The target was a bacterial protein containing a DUF86 domain, and the sequence used may represent a single domain of it: MLDKERIQERLKTILRERSLLTDFVGISFEEFNNDKNIHEYYGTLHHLQIALQAVLDISQHITSQLLLGRYKKNREVFPLLAKKKIITKEISNKMEKAIGARNIFVHQYEDVDPKEIYNIIQNNLSDFDEFVSQIDKFLQRSS

Its binding site was mostly helical, mixing leucines and valines with charged and polar side chains, and included a short stretch of loop. The starting binder was a helical miniprotein of 63 residues: SRAARRASREAVDRLIELWADPGDHSAELDAIERSFERLVREQGIEAQNIHQFKVVLRSARSR

Structure prediction before any mutation:
């Protein structure tokens, strides 16, 4: 049984955390990676982690409750959702890539490549919005 | 500007709250849309914030 209230709460979390990163869109990499801004940088890692964890939690919950298949690595959940047309293949591919980056910054902030984080902020924030939209549409048609 | 950026964040935050809240919010959604469109025309707003606003607004109206 899908916990639609929990899914909705996590969708809201994704939207909020992702919206907080827009302040860093359009700045140069040199400014983003400047040591004077180190606390802001760690804040961006934190917001990305929260958003990505919510994406993963929703995807694992749906996969488990609807018996969509087994997987070994967390990122493998997204192809299962795409196979059932819950999300598109495009969003599945983008989320697989983003979850790999998430694993790095969960354990060692200083080991994360700041250029990867910068690229996500400049180019991929809309992927979160599309994931939320696709899951929300899925929930509406599953009622 | 800093004021425009703050106003757009507040609009998106309020929209997310209305999206998450059960009930009919049609009048407030219309008001927020007009306010946000004015900000976009007059003060320039980041494209990714405009995208998020549009996606969430469409979702809120269809719920």
């Amino acid at each position: 049984m899908l916990d639609k209230e929990r899914i909705q709460e996590r969708l809201k979390t994704i939207l909020r955390e992702r919206s907080l990163l827009t302040d860093f869109v359009g700045i140069s990499f040199e400014e983003f990676n400047n040591d004077k801004n180190i606390h802001e940088y760690y804040g961006t890692l934190h917001h990305l982690q929260i958003a990505l964890q919510a994406v993963l939690d929703i995807s694992q919950h749906i996969t488990s409750q609807l018996l969509l298949g087994r997987y070994k690595k967390n990122r493998e959940v997204f192809p299962l959702l795409a196979k059932k047309k819950i999300i598109t293949k495009e969003i599945s591919n983008k989320m697989e890539k983003a979850i790999g980056a998430r694993n790095i910054f969960v354990h060692q902030y200083e080991d994360v490549d700041p250029k990867e984080i910068y690229n996500i902020i400049q180019n991929n924030l809309s992927d979160f919005d599309e994931f939320v939209s696709q899951i929300d549409k899925f929930l509406q048609r599953s009622s | 500007s800093r004021a425009a950026r703050r106003a757009s964040r507040e609009a998106v935050d309020r929209l997310i709250e209305l999206w998450a809240d059960p009930g009919d919010h049609s009048a407030e959604l219309d008001a927020i849309e007009r306010s946000f469109e004015r900000l976009v025309r007059e003060q320039g707003i980041e494209a990714q914030n405009i995208h998020q606003f549009k996606v969430v607004l469409r979702s809120a109206r269809s719920r």

All structures and outcomes described here were computed, not measured. Each mutant was made from the baseline, the best binder so far, and compared with it. Substitutions were kept only where stated.

The first mutant changed Gln52 to Glu in helix 3. The glutamine lay against target Arg18 and Ser19 and hydrogen-bonded to Asp129 and the Leu15 backbone. The substitution was predicted to destabilize the complex. Glutamate paired with target Arg18 and bonded to Thr22 but lost both original hydrogen bonds, probably because a carboxylate cannot donate them and is repelled by Asp129.

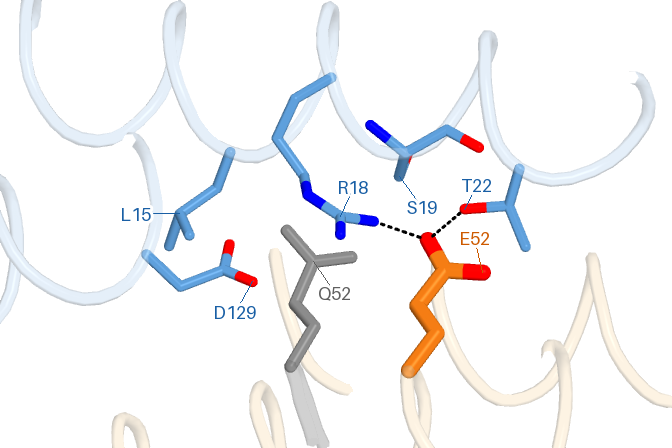
Gln52 to Glu, with the old side chain gray, the new one orange, and target Leu15, Arg18, Ser19, Thr22 and Asp129 blue. These views use one predicted model apiece and draw its polar contacts as dashes; only those that persist from model to model count as bonds in the text.

Glu46, a loop residue that grazed target Val25, was changed to Ile. The prediction was a less stable complex. Isoleucine rested on Val25, but binder Gln48 lost contact with target Leu125, so the nonpolar gain may have disturbed the neighboring fit.

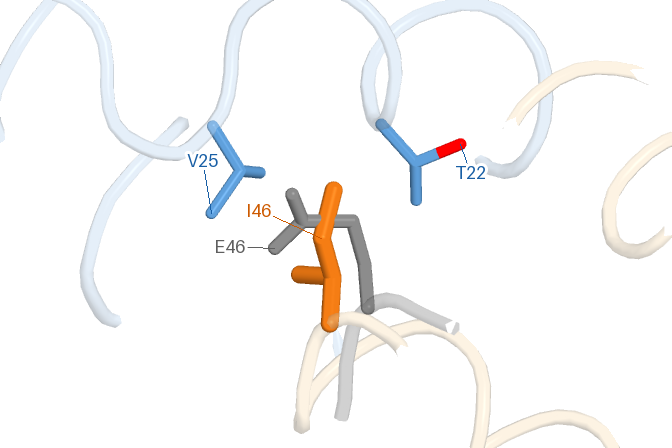
Glu46 to Ile, beside target Thr22 and Val25.

Gln48 to His replaced a residue that touched target Leu125 and hydrogen-bonded to the Gln122 backbone and, through its own backbone, to Arg18. Predicted stability was essentially unchanged. Histidine lay against target Val25 instead, perhaps offsetting the lost bonds.

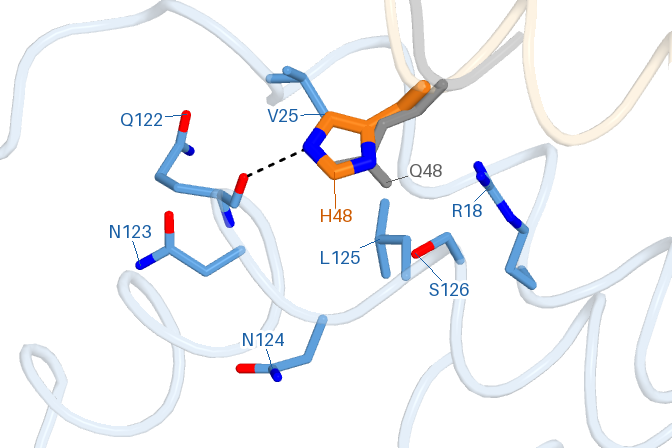
Gln48 to His, with target Arg18, Val25, Gln122 and Leu125.

Glu17 to Lys, in helix 1, was combined with Glu46 to Val. Glu17 had formed salt bridges with target Lys12 and Arg16, while Glu46 skimmed Val25. The pair was predicted to destabilize the complex greatly, and no reliable binding arrangement emerged. Lysine facing positive charges is a plausible cause, although its effect was not isolated.

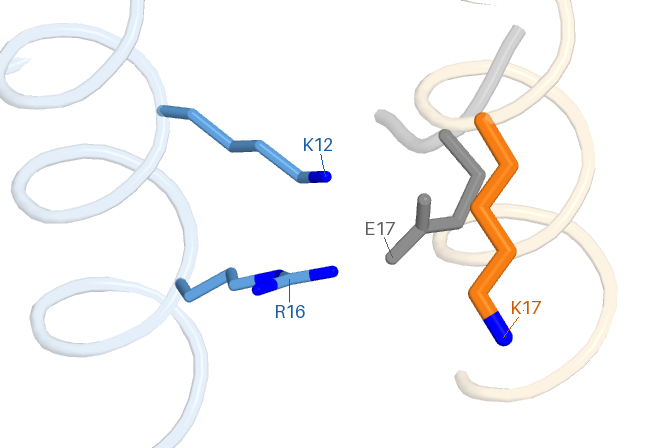
Glu17 to Lys, overlaid on the earlier pose near target Lys12 and Arg16.

Arg9 to His and Ile16 to Lys came together. The arginine had paired with target Asp23, and the isoleucine had rested on Lys12, Leu15 and Arg16. Severe destabilization was predicted, leaving the binder's position uncertain. Either a lost salt bridge or a positive charge amid nonpolar and basic neighbors could have been responsible.

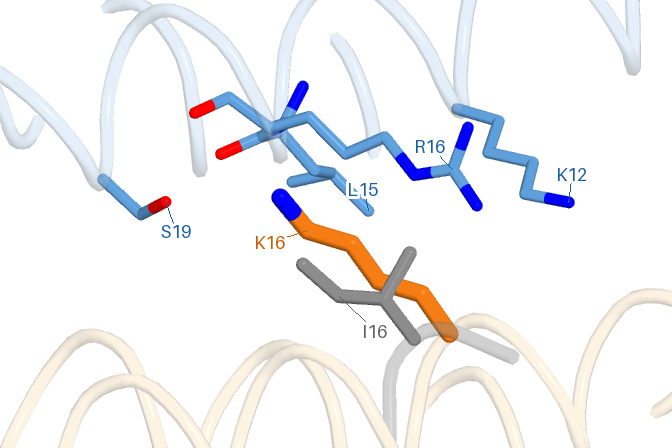
Ile16 to Lys, overlaid on the earlier pose near target Lys12, Leu15 and Arg16.

His51, lying against target Ser126 and Asp129, was changed to Lys. This was predicted to stabilize the complex, and the mutant became the baseline. Lysine only brushed the same residues, so direct contacts did not explain the gain, though its charge may have suited the acidic surface nearby.

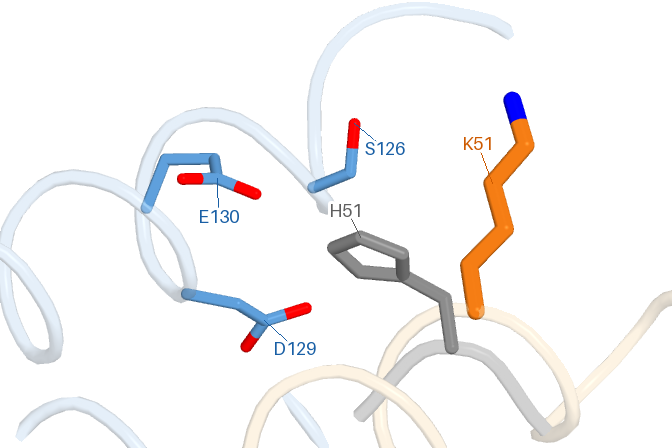
His51 to Lys, with target Ser126, Asp129 and Glu130.

Ile16 to Tyr altered a side chain resting on target Leu15. The complex was predicted to be far less stable, and the binder could not be placed reliably. The large ring probably did not fit a space suited to a compact aliphatic group.

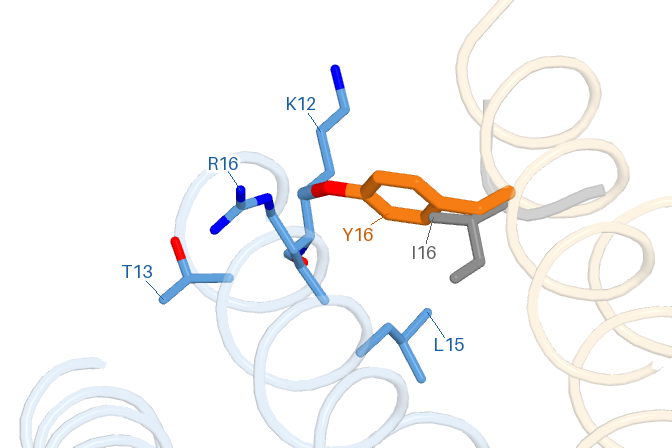
Ile16 to Tyr, with target Lys12, Thr13, Leu15 and Arg16.

Trp19 to Arg, in helix 1, accompanied Gln52 to Leu. The tryptophan had covered target Leu11, Lys12, Leu15, Val132 and Asp136, and the glutamine still bonded to Leu15 and Asp129. Together the substitutions were predicted to stabilize the complex, and both were kept. Arg19 retained contact with target Leu15, hydrogen-bonded to Gln8 and formed a salt bridge with Asp136, while Leu52 fitted against Arg18, Ser19 and Asp129. Elsewhere, binder Asp13 gained a hydrogen bond to target Ser19, and some contacts with target Lys12 were lost. Helix 1 may have settled more favorably, but neither substitution could be credited alone.

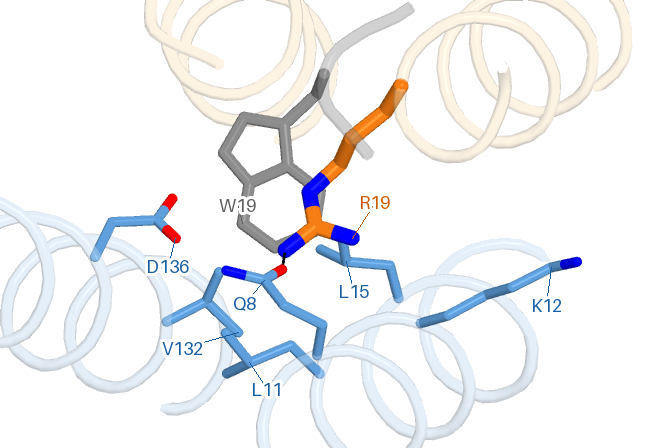
Trp19 to Arg, with target Gln8, Leu11, Leu15, Val132 and Asp136.

The next mutant joined Asn49 to Met with Val55 to Asn, both in helix 3. Asn49 had bonded to the backbone of target Thr22 and touched Val25, while Val55 leaned on Asp129. A large loss of stability was predicted. Asn55 hydrogen-bonded to target Asp129, but Met49 scarcely reached Thr22, suggesting that the new bond did not repay the contacts surrendered.

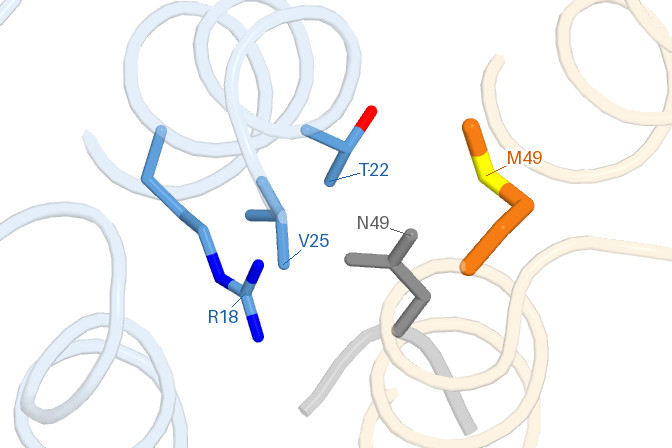
Asn49 to Met, with target Arg18, Thr22 and Val25.

Asp13, hydrogen-bonded from helix 1 to target Ser19, was changed to Asn. The substitution was predicted to destabilize the complex sharply. The bond survived, although binder Arg19 lost contact with target Leu15. The negative charge may have mattered, but the contacts left the size of the effect unexplained.

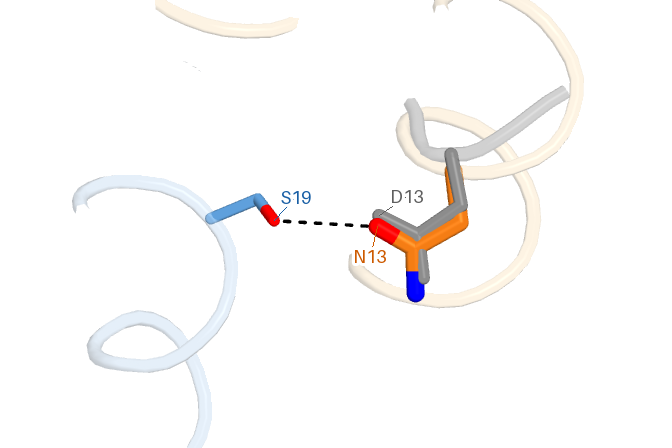
Asp13 to Asn, beside target Ser19.

Arg19 to Asp was paired with Leu52 to Tyr. The arginine had engaged target Gln8, Leu15 and Asp136, and the leucine Arg18, Ser19 and Asp129. The modelled complex was much less stable and had no dependable geometry. Repulsion from target Asp136 and crowding by the tyrosine were both possible causes.

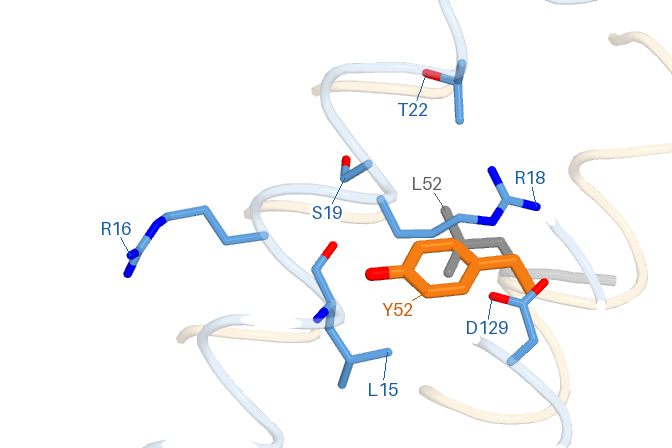
Leu52 to Tyr, overlaid on the earlier pose near target Arg18, Ser19 and Asp129.

Arg5 to Met changed a helix 1 residue lying on target Asp23. It made little difference to predicted stability. Methionine made the same contact, which apparently did not require a charge.

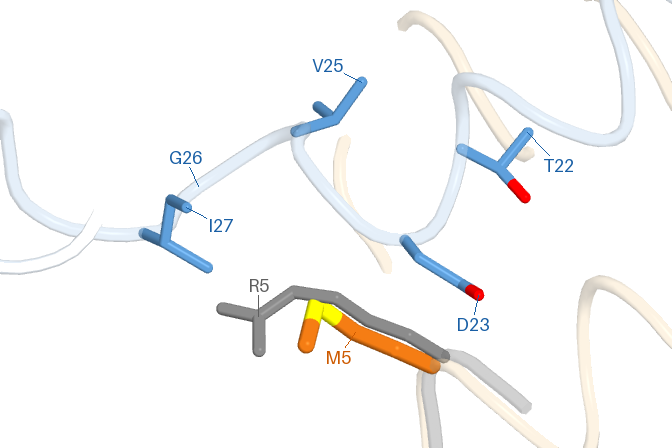
Arg5 to Met, with target Thr22, Asp23 and Val25.

Arg5 to Ser was then tried with Lys51 to Leu. Arg5 touched target Asp23, while Lys51 by now lay on Asp129 and formed a salt bridge with Glu130. The combination was predicted to be strongly destabilizing, and its placement was unresolved. Removing the charge opposite the acidic patch was a likely contributor, though the shorter residue at position 5 may also have mattered.

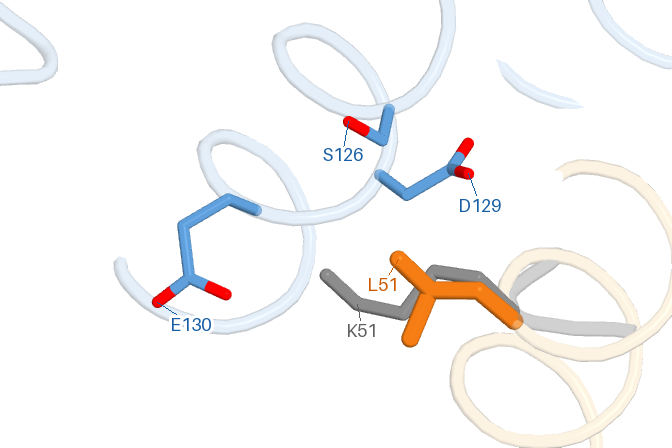
Lys51 to Leu, overlaid on the earlier pose near target Ser126, Asp129 and Glu130.

Gln48 was changed to Thr. In this baseline the glutamine hydrogen-bonded to the target backbone at Ile121, Gln122, Leu125 and Ser126. Predicted stability fell steeply, with no trustworthy pose. The short, branched threonine probably could not reach those backbone groups.

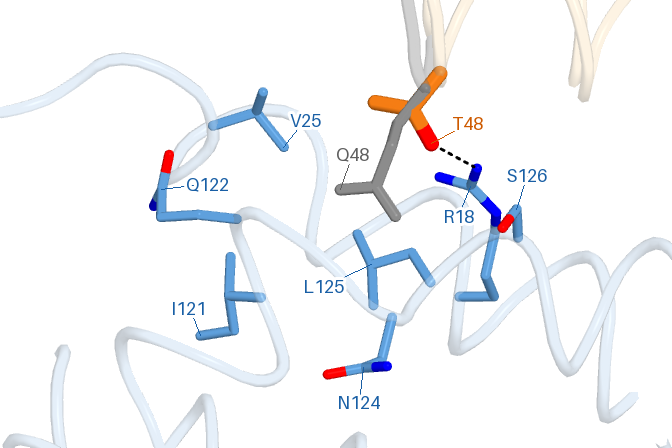
Gln48 to Thr, with target Ile121, Gln122, Leu125 and Ser126.

Gln48 to Glu replaced the same backbone-binding amide with a carboxylate of similar shape. This was predicted to destabilize the complex severely. Glutamate left the network for target Thr22 and Val25, presumably because it could not donate hydrogen bonds to carbonyls. Histidine may have been tolerated earlier because the network was then less developed.

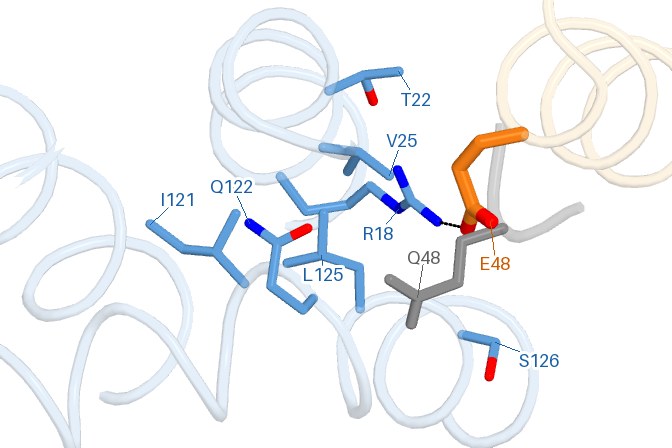
Gln48 to Glu, with target Thr22, Val25, Gln122 and Leu125.

Arg9 to Leu replaced a side chain that stretched along target Ser19 and Leu20 and paired with Asp23. Marked destabilization was predicted, and the binder's location became doubtful. The result suggested that this position needed arginine's reach and charge.

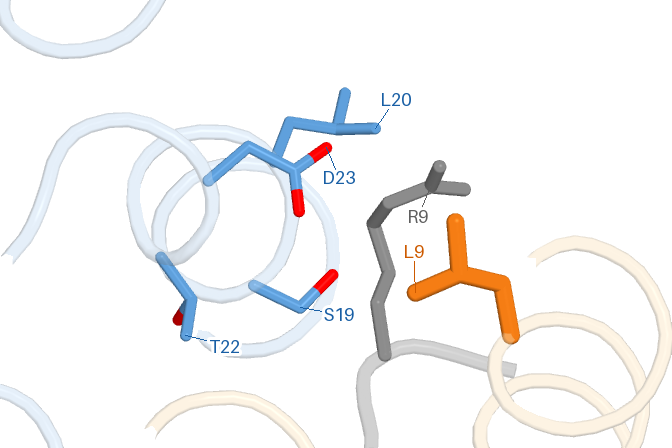
Arg9 to Leu, with target Ser19, Leu20, Thr22 and Asp23.

Glu46, now lying against target Val25 and Gly26, was changed to Asp. The predicted complex was far less stable. Aspartate kept only the Val25 contact, and binder Arg19 lost target Leu15. Length seemed to matter even with charge conserved, although these small changes explained the result only partly.

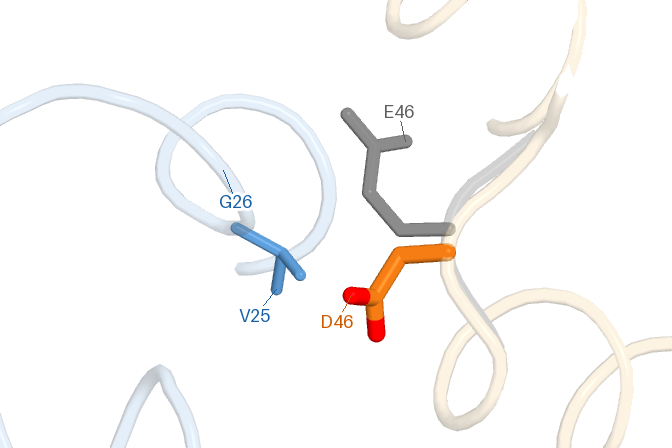
Glu46 to Asp, beside target Val25 and Gly26.

Ser8 to Phe altered a helix 1 position with no consistent target contact. It was predicted to stabilize the complex and joined the baseline. The ring settled on target Thr22, and the added nonpolar contact presumably outweighed the packing that binder Arg9 lost.

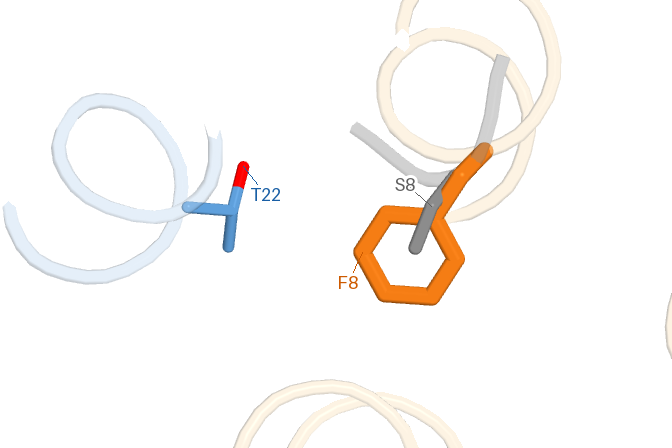
Ser8 to Phe, beside target Thr22.

Lys51 to Asn was combined with Val55 to Asn. Both original residues touched target Asp129, and the lysine also paired with Glu130. The mutant was predicted to destabilize the complex greatly. Asn55 stayed against target Asp129, while Asn51 only grazed it and Ser126. The lost salt bridge may have contributed, but so may Asn55, which had appeared in another destabilizing pair.

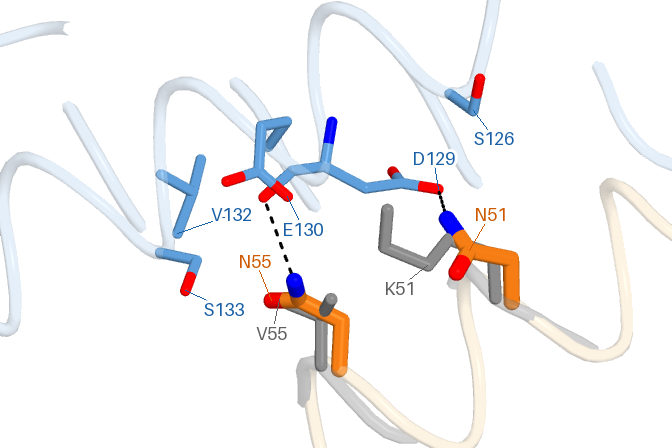
Val55 to Asn and Lys51 to Asn, with target Ser126, Asp129, Glu130 and Ser133.

The best design therefore carried Ser8 to Phe, Trp19 to Arg, His51 to Lys and Gln52 to Leu. It was predicted to form a far more stable complex than the starting binder, with a confidently modelled interface.

Its sequence was: SRAARRAFREAVDRLIELRADPGDHSAELDAIERSFERLVREQGIEAQNIKLFKVVLRSARSR

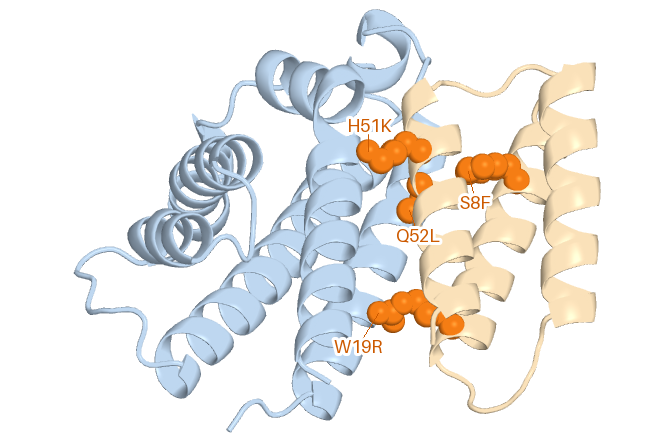
The final complex, with the target pale blue, the binder pale orange and the side chains that differ from the start as orange spheres.

Along helix 1, the predictions favored an aromatic ring at position 8 against target Thr22, arginine at 9 opposite Asp23, and aspartate at 13 bonded to Ser19. They also favored a compact aliphatic residue at 16 over target Leu15. Paired substitutions gave less direct support to an acid at 17 facing target Lys12 and to arginine at 19 reaching Gln8 and Asp136.

In the loop and helix 3, the predictions favored glutamate at 46 beside target Val25 and Gly26, glutamine at 48 bonded to the backbone from Ile121 to Ser126, and lysine at 51 near Asp129 and Glu130. Binder Asn49, Leu52 and Val55 completed this face, although their contributions were never isolated. The changes to avoid were those that set like charges together, put a bulky ring at 16, removed the charge at 9 or 13, or shortened the reach of 46 or 48. Even exchanges between acid and amide were predicted to be costly at 13, 48 and 52.